Biochemist: The target is a DUF1439 domain-containing protein from Lysobacter sp.

Target sequence: MTGTRRAFLRSAALFSVAVYLSGCATLNAASALLGNQLVFSTPQLQEYLDRHYPRRYDAAGGLVDLTVSQPQISIPPDSSRLHLDFDVGIDGLGMRSDRHTGHFAITSGLRYDTRSHALYLEEPELESVQLPLLGDRMTTTGRELINGWLRDYARNEPVYRLEQRMLDTLGSRRVSGTLIQDGRVVIKLDR

Starting minibinder: SEEEERRQEAIRKLKRFQRELERERRRILRRMREEGATEELKRALHEVTQELYIVAFLIYILENQ

Computed backbone of the complex, before any changes:
């Protein structure tokens, strides 16, 4: 079907939140609204990622395709930063993703963007990388390229996007802050 | 060898495209100075910047095999 990977990726908006608001993960979304907070658990974020990945990018002028897949998110106990693992497959220029897939692990903060009503990664940092082409020979230059790509790419891709129904419920209230605590993401509202 | 020749050809293709991207980035930055940083120009800058990181990393991989 021509509902293509591009259309799939771009229509990424709002599907997951309704399923999760049914209360499966001790979510306090309704309670948070009454207490001027929205609380999102790791499973909510994971479900959003599961529905929006894999993503395929035609890169380098069509010389390669990159496939970002299998994102896994976790928030370690007592951490103010999340952990995200994912795979990147390369196809083209003699490379094939069945043999050329790197595994990346990053840490990141989160920010809420009021214009898009979505959570984004903030200051992601590469924690580890495994690339079959290089083994353990990744240099500082290679890591800096990955971090540059990661920061620019990750900054522009949401981890979570509020559903329209939730946006309607928020009304004119504004986000005053975001923090990561106790395996949860807490979005504080100012009213 | 044939595999080495293919690898070097891939590197040449990537470097050629890299130079094209660098020219486009300079053009976008010039337009931003002249027209202001519109949302269209910010998106264009982001897209070319992403491509430059990807191309540079692919060149790095191929040169360090």
């Amino acid at each position: 079907m021509t509902g293509t990977r591009r259309a799939f990726l771009r229509s990424a908006a709002l599907f997951s939140v309704a399923v999760y608001l049914s209360g499966c993960a001790t979510l306090n979304a309704a309670s948070a609204l009454l207490g001027n907070q929205l609380v999102f658990s790791t499973p909510q974020l994971q479900e959003y990622l599961d529905r929006h990945y894999p993503r395929r990018y035609d890169a380098a002028g069509g010389l390669v395709d990159l496939t970002v897949s299998q994102p896994q998110i976790s928030i370690p106990p007592d951490s103010s930063r999340l952990h995200l693992d994912f795979d990147v497959g390369i196809d083209g220029l003699g490379m094939r993703s069945d043999r050329h897939t790197g595994h990346f692990a990053i840490t990141s903060g989160l920010r809420y963007d009021t214009r898009s009503h979505a959570l984004y990664l903030e200051e992601p940092e590469l924690e580890s990388v495994q690339l079959p082409l290089l083994g353990d020979r990744m240099t500082t230059t290679g890591r800096e390229l990955i971090n540059g790509w990661l920061r620019d790419y990750a900054r522009n891709e949401p981890v979570y996007r509020l559903e329209q129904r939730m946006l309607d419920t928020l009304g004119s209230r504004r986000v005053s802050g975001t923090l990561i605590q106790d395996g949860r993401v807490v979005i504080k509202l100012d009213r | 060898s044939e595999e080495e020749e293919r690898r070097q050809e891939a590197i040449r293709k990537l470097k050629r495209f890299q130079r094209e991207l660098e020219r486009e980035r300079r053009r976008i930055l010039r337009r931003m100075r002249e027209e202001g940083a519109t949302e269209e120009l910010k998106r264009a800058l982001h897209e070319v910047t992403q491509e430059l990181y990807i191309v540079a990393f692919l060149i790095y991989i191929l040169e360090n095999q």

Structural biologist: Every structure and outcome here comes from computation, with no affinity measured.

Biochemist: What happens with binder edits Phe17 to Lys, in the first helix, and Ile61 to His, in the second?

Structural biologist: The modelled interface deteriorates sharply. Lys17 still meets target Ala60 and Gly61, and His61 target Leu133, but the binder shifts and its Gln50 loses its hydrogen bonds to target Trp149. Polar groups may suit these nonpolar contacts poorly, though either edit could be responsible.

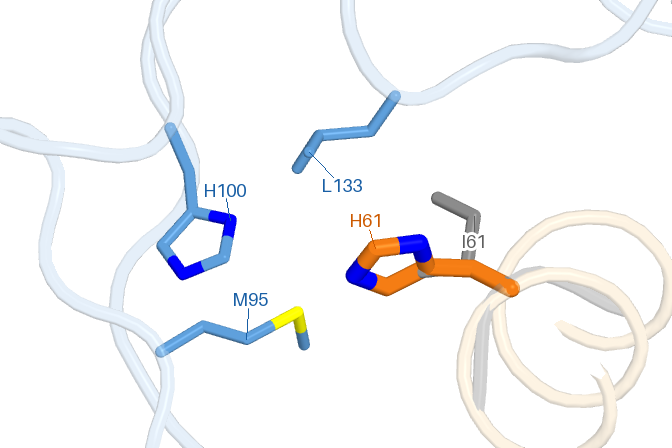
Ile61 to His near target Met95, His100 and Leu133, with the old binder overlaid on the new pose, the old side chain gray, the new orange and target residues blue. Dashes in these pictures mark polar contacts in a single prediction; the text goes by what most predictions agree on, which may be fewer bonds.

Biochemist: And Leu14 to Phe with Leu58 to Arg?

Structural biologist: There is a large deterioration, and no reliable binding pose emerges. In the template, our best design so far, first-helix Leu14 touches target Leu93, and second-helix Leu58 rests against target Val64 and Ile90. Burying a charge there is probably costly, though the bulkier Phe14 may contribute.

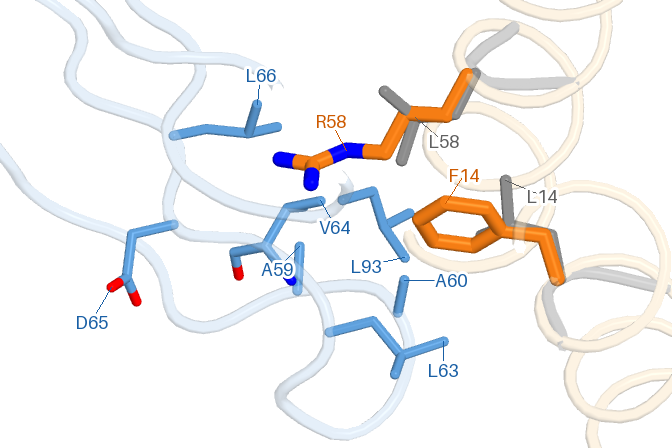
Leu58 to Arg and Leu14 to Phe, overlaid on the earlier pose, near target Val64, Leu66 and Leu93.

Biochemist: What about Glu51 to Val and Phe57 to Asp, both in the second helix?

Structural biologist: The modelled interface deteriorates badly, leaving the binder's placement uncertain. Template Glu51 hydrogen-bonds to the backbone of target Ala60, while Phe57 nestles among target Leu131, Met138, Gly142, Leu145 and Ile146. I suspect mainly the aspartate, a small charged group in an oily pocket.

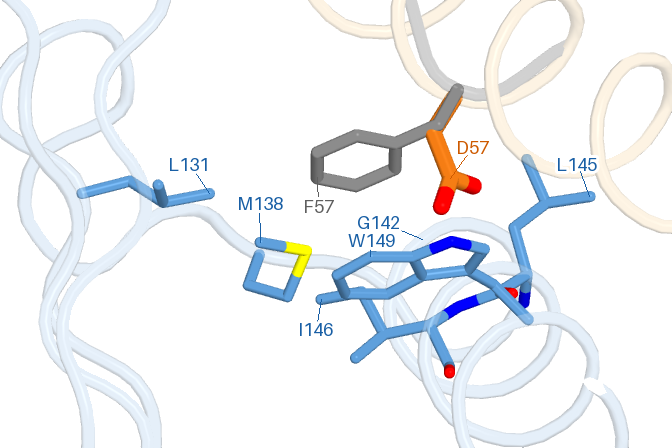
Phe57 to Asp, overlaid on the earlier pose, among target Leu131, Met138, Leu145 and Ile146.

Biochemist: How do His46 to Leu and Asn64 to Ile fare, along that same helix?

Structural biologist: The modelled interface holds level. Leu46 touches target Asp152 but cannot make histidine's hydrogen bonds to it and Asn156. Ile64 keeps the backbone bond to target Arg137 and adds contact with Leu134, so losses and gains may cancel.

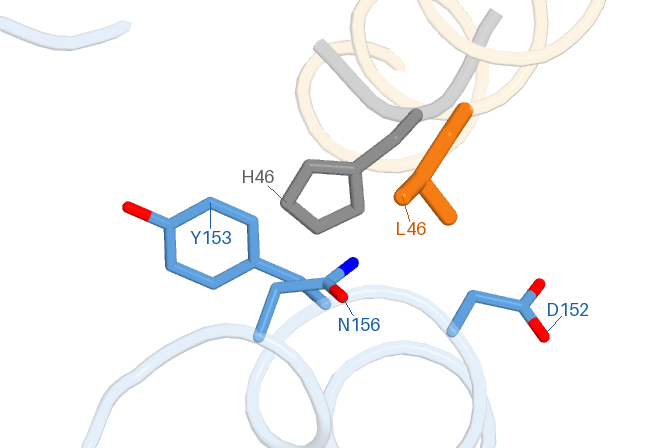
His46 to Leu beside target Asp152, Tyr153 and Asn156.

Biochemist: Suppose the second helix takes Glu39 to Asp and Ala56 to Glu.

Structural biologist: Little changes. The shorter Asp39 loses the salt bridge to target Arg115, which seems dispensable. Glu56 touches target Leu145 as alanine does, perhaps with its charge facing water.

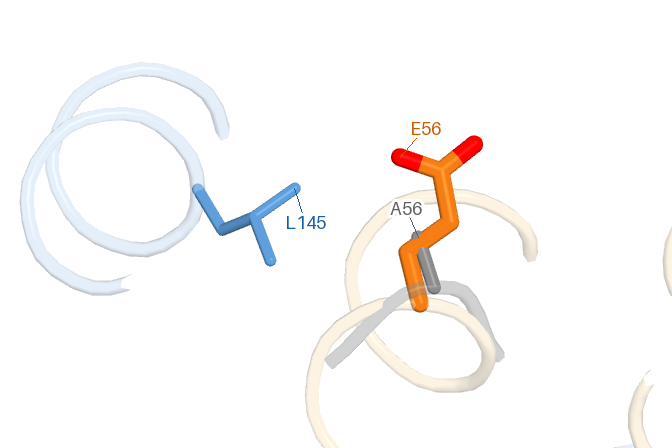
Ala56 to Glu beside target Leu145.

Biochemist: Next, Gln50 to Asn with Leu58 to Glu?

Structural biologist: This candidate's interface deteriorates severely, with no trustworthy pose. Template Gln50, midway along the second helix, hydrogen-bonds to target Trp149 and Asp152, which asparagine may be too short to reach. Glu58 also brings charge to the spot facing target Val64 and Ile90.

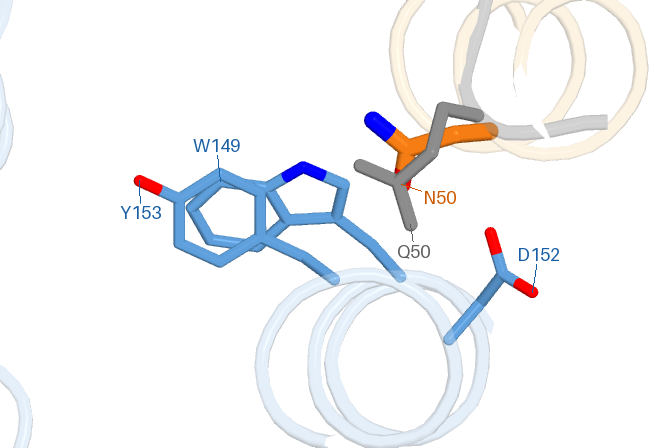
Gln50 to Asn, overlaid on the earlier pose, near target Trp149 and Asp152.

Biochemist: And Gln50 to Glu with Glu51 to Ser?

Structural biologist: The result is about even. Glu50 has glutamine's length and keeps a hydrogen bond to target Trp149, though none to Asp152. Ser51 gives up the backbone bond to target Ala60, apparently at little cost.

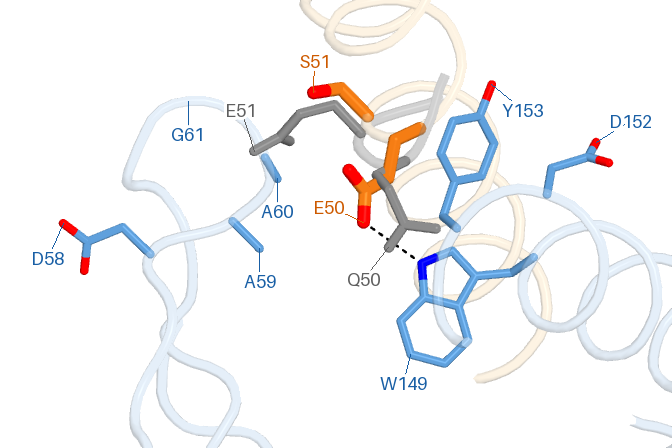
Gln50 to Glu and Glu51 to Ser near target Ala60, Trp149 and Asp152.

Biochemist: What comes of Tyr53 to Gln and Leu58 to Tyr?

Structural biologist: A steep deterioration, without a dependable pose. Template Tyr53, in the second helix, lies across target Leu145, Gly148 and Trp149, a surface glutamine would cover less well. Tyr58 may be too large and polar for leucine's niche. Neither effect is isolated.

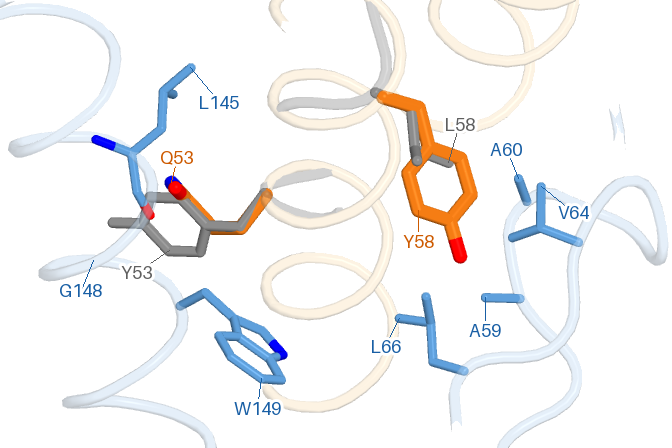
Leu58 to Tyr and Tyr53 to Gln, overlaid on the earlier pose, near target Val64, Leu145 and Trp149.

Biochemist: How about His46 to Ser with Ile61 to Met?

Structural biologist: The modelled interface is essentially unchanged. Ser46 only grazes target Asp152 and Asn156. Flexible Met61 extends beyond target Leu133 to Ile90, Met95, Pro132 and Leu134, possibly compensating.

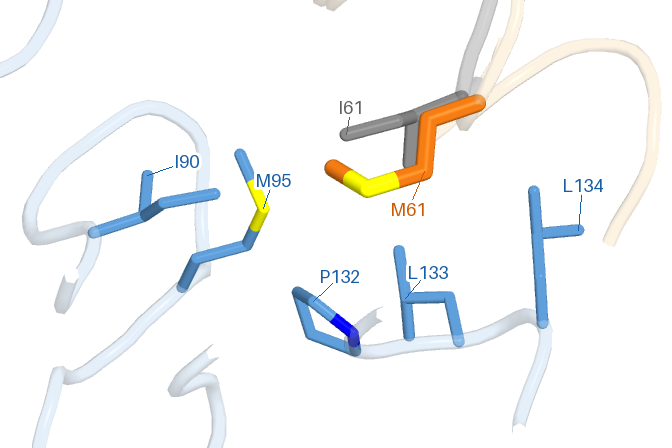
Ile61 to Met among target Ile90, Met95, Leu133 and Leu134.

Biochemist: And Lys13 to Leu, in the first helix, with Glu51 to His?

Structural biologist: The modelled interface plainly deteriorates. Leu13 loosens lysine's contact with target Leu63, and His51 loses the bond to target Ala60. The candidate with Ser51 loses both without harm, so these contacts don't explain the drop.

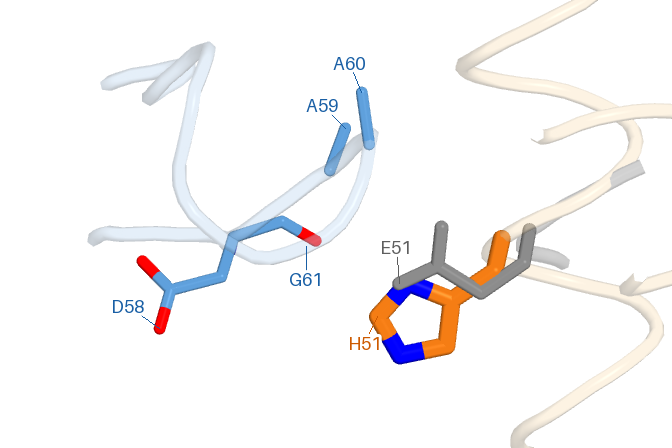
Glu51 to His near target Asp58, Ala59 and Ala60.

Biochemist: What of Glu51 to Asp with Tyr60 to His, late in the second helix?

Structural biologist: It stays level with the template. Asp51 has no lasting target contact. His60 loses tyrosine's hydrogen bonds to target Thr139 and its contact with Leu134, yet still lies against Met138, Thr139 and Gly142. A flat ring may be enough.

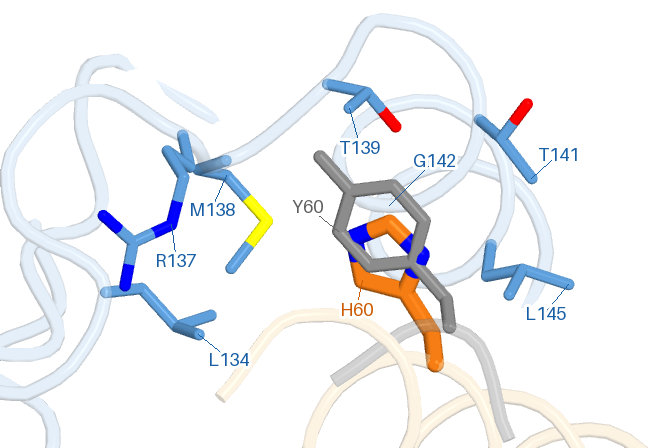
Tyr60 to His near target Met138, Thr139 and Gly142.

Biochemist: Then Lys13 to Tyr and Ile54 to Tyr?

Structural biologist: The modelled interface deteriorates greatly. Tyr13 retains contact with target Leu63. In the second helix, Tyr54 reaches beyond target Leu66 to Ala59 and Trp149, while binder Phe57 loses contact with target Met138. The added bulk may disturb neighbouring packing.

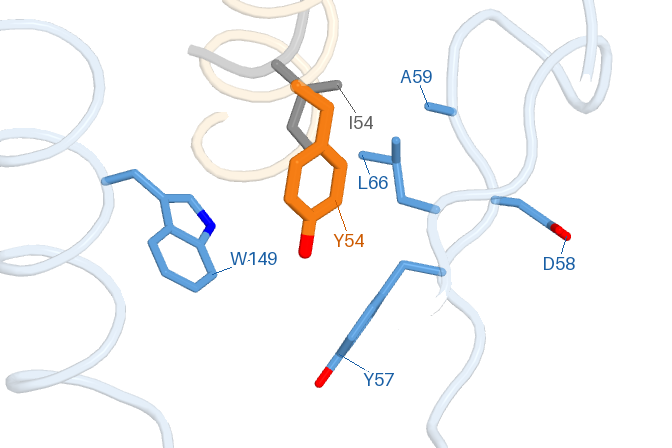
Ile54 to Tyr near target Ala59, Leu66 and Trp149.

Biochemist: What do Gln50 to Asp and Tyr60 to Leu do?

Structural biologist: They bring a large deterioration, and the binder moves. Asp50 loses glutamine's hydrogen bonds and sits near the like-charged target Asp152. Leu60 just brushes target Gly142, leaving tyrosine's other contacts unmade. Repulsion and lost packing could both matter.

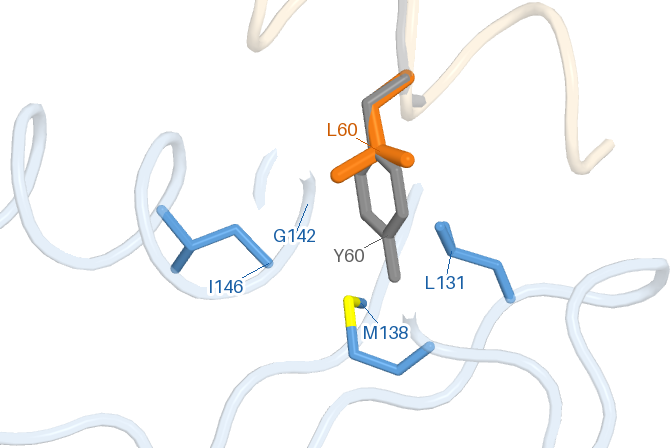
Tyr60 to Leu near target Met138 and Gly142, with the old binder overlaid on the new pose.

Biochemist: And Glu24 to Arg, in the first helix, with Tyr60 to Phe?

Structural biologist: The modelled interface improves, and this candidate becomes the template. Phe60 drops the hydrogen bonds to target Thr139 but covers Leu134, Met138, Thr141 and Gly142, again suggesting that the ring matters more than the hydroxyl. Neither residue at binder position 24 holds a target contact, but the charge reversal may still contribute.

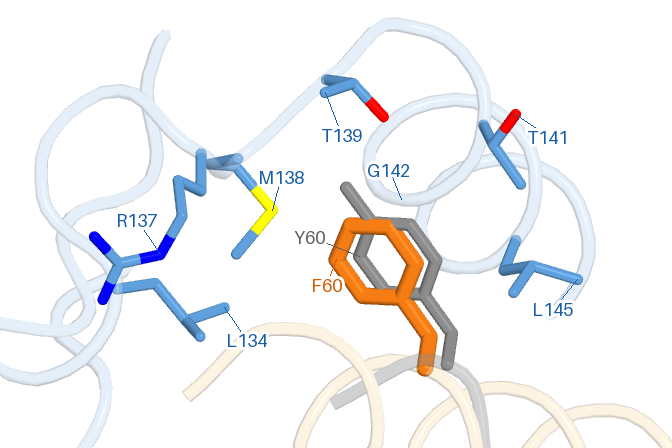
Tyr60 to Phe near target Leu134, Met138, Thr141 and Gly142.

Biochemist: How does it take Ala10 to Asp, in the first helix, and Ile54 to Val?

Structural biologist: The modelled interface clearly deteriorates. Asp10 keeps alanine's contact with target Leu93, but puts charge beside a hydrophobic residue. Ile54 touches target Trp149 in this template, whereas the smaller Val54 only skims target Ala59. Either edit could account for it.

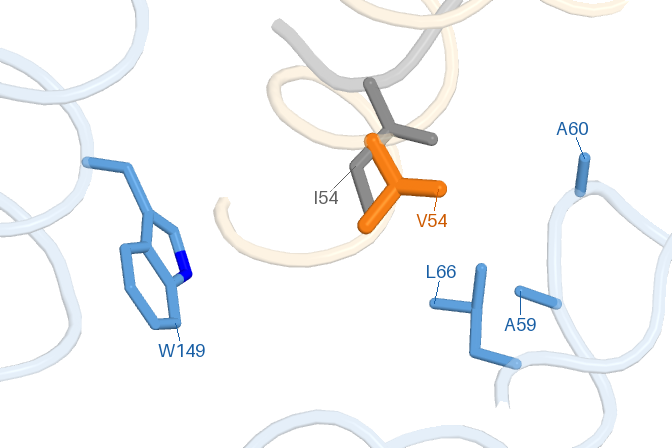
Ile54 to Val near target Ala59, Leu66 and Trp149.

Biochemist: What about Glu20 to Lys, in the first helix, and Glu47 to Arg, in the second?

Structural biologist: That gives an improvement, and both edits join the template. Neither glutamate has a persistent target contact, nor does Lys20, but the long Arg47 reaches target Phe8. That contact may help, as may the more positive overall charge.

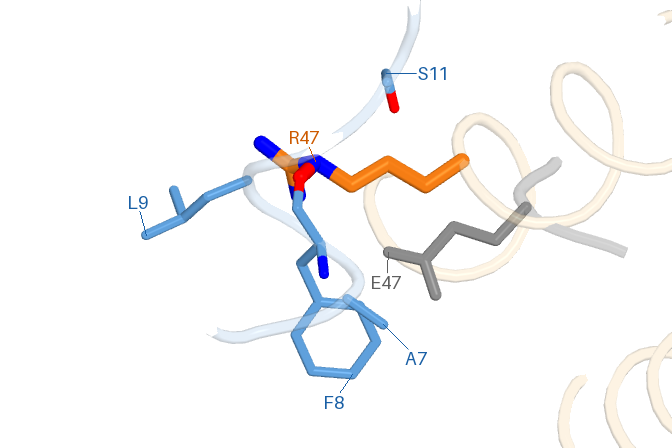
Glu47 to Arg near target Phe8 and Ser11.

Biochemist: And Val55 to Thr, in the second helix, with Gln65 to Met, at the tail?

Structural biologist: There is no appreciable change. Thr55 has less contact than valine with target Ala60. Met65 trades a hydrogen bond to target His100 for glancing contact with Leu133, Leu134 and Arg137. Neither original contact looks essential.

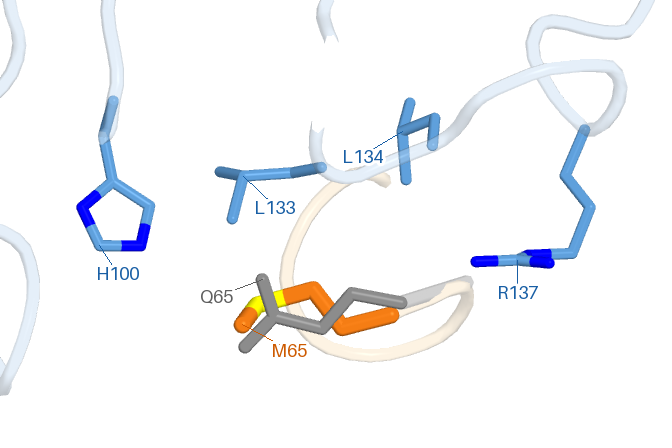
Gln65 to Met near target His100, Leu133 and Arg137.

Biochemist: What happens with Phe17 to Leu and Ile61 to Val?

Structural biologist: The modelled interface holds steady. Leu17 keeps contact with target Ala60 but not Gly61, and Val61 touches target Leu131, as isoleucine does in this template. Smaller side chains seem acceptable here when they stay hydrophobic.

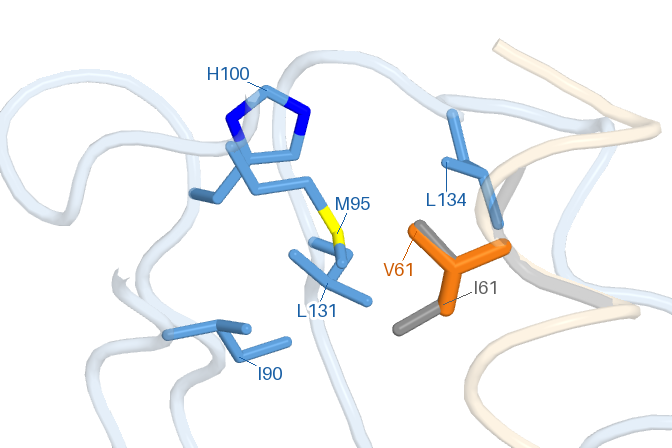
Ile61 to Val near target Ile90, Met95 and Leu131.

Biochemist: Which design is best overall?

Structural biologist: The one carrying Glu20 to Lys, Glu24 to Arg, Glu47 to Arg and Tyr60 to Phe. Its interface is confidently predicted and improves on the start.

Final sequence: SEEEERRQEAIRKLKRFQRKLERRRRRILRRMREEGATEELKRALHRVTQELYIVAFLIFILENQ

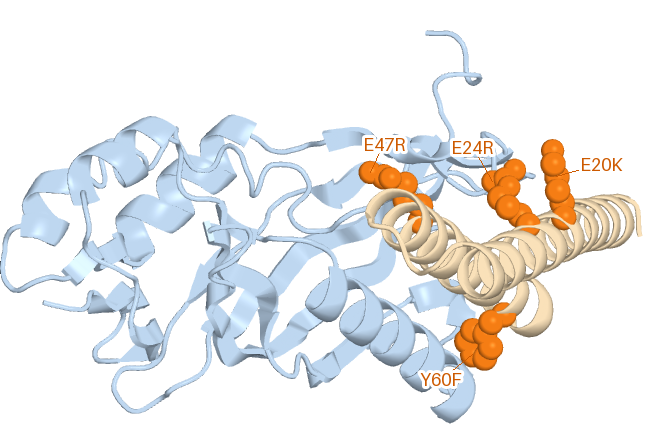
The final complex, with the target pale blue, the binder pale orange and the side chains that differ from the start as orange spheres.

Biochemist: So what does this target want from a binder?

Structural biologist: With the caveat that every edit comes paired, the predictions favor a hydrophobic face on the binder's second helix. Keep Tyr53 against target Trp149, Phe57 in the pocket by target Leu131 and Ile146, and Leu58 against target Val64 and Ile90. Position 54 does best with isoleucine, and position 60 with a flat ring, especially phenylalanine. Position 50 seems to need the reach of glutamine or glutamate to hydrogen-bond to target Trp149.

Binder positions 17 and 61 accept other hydrophobic residues, while 39, 46, 55, 56, 64 and 65 tolerate the changes tried. Positive residues at 20, 24 and 47 accompany the gains. The predictions argue against charge at 57 or 58, tyrosine at 54 or 58, and shorter side chains at 50, particularly aspartate beside target Asp152.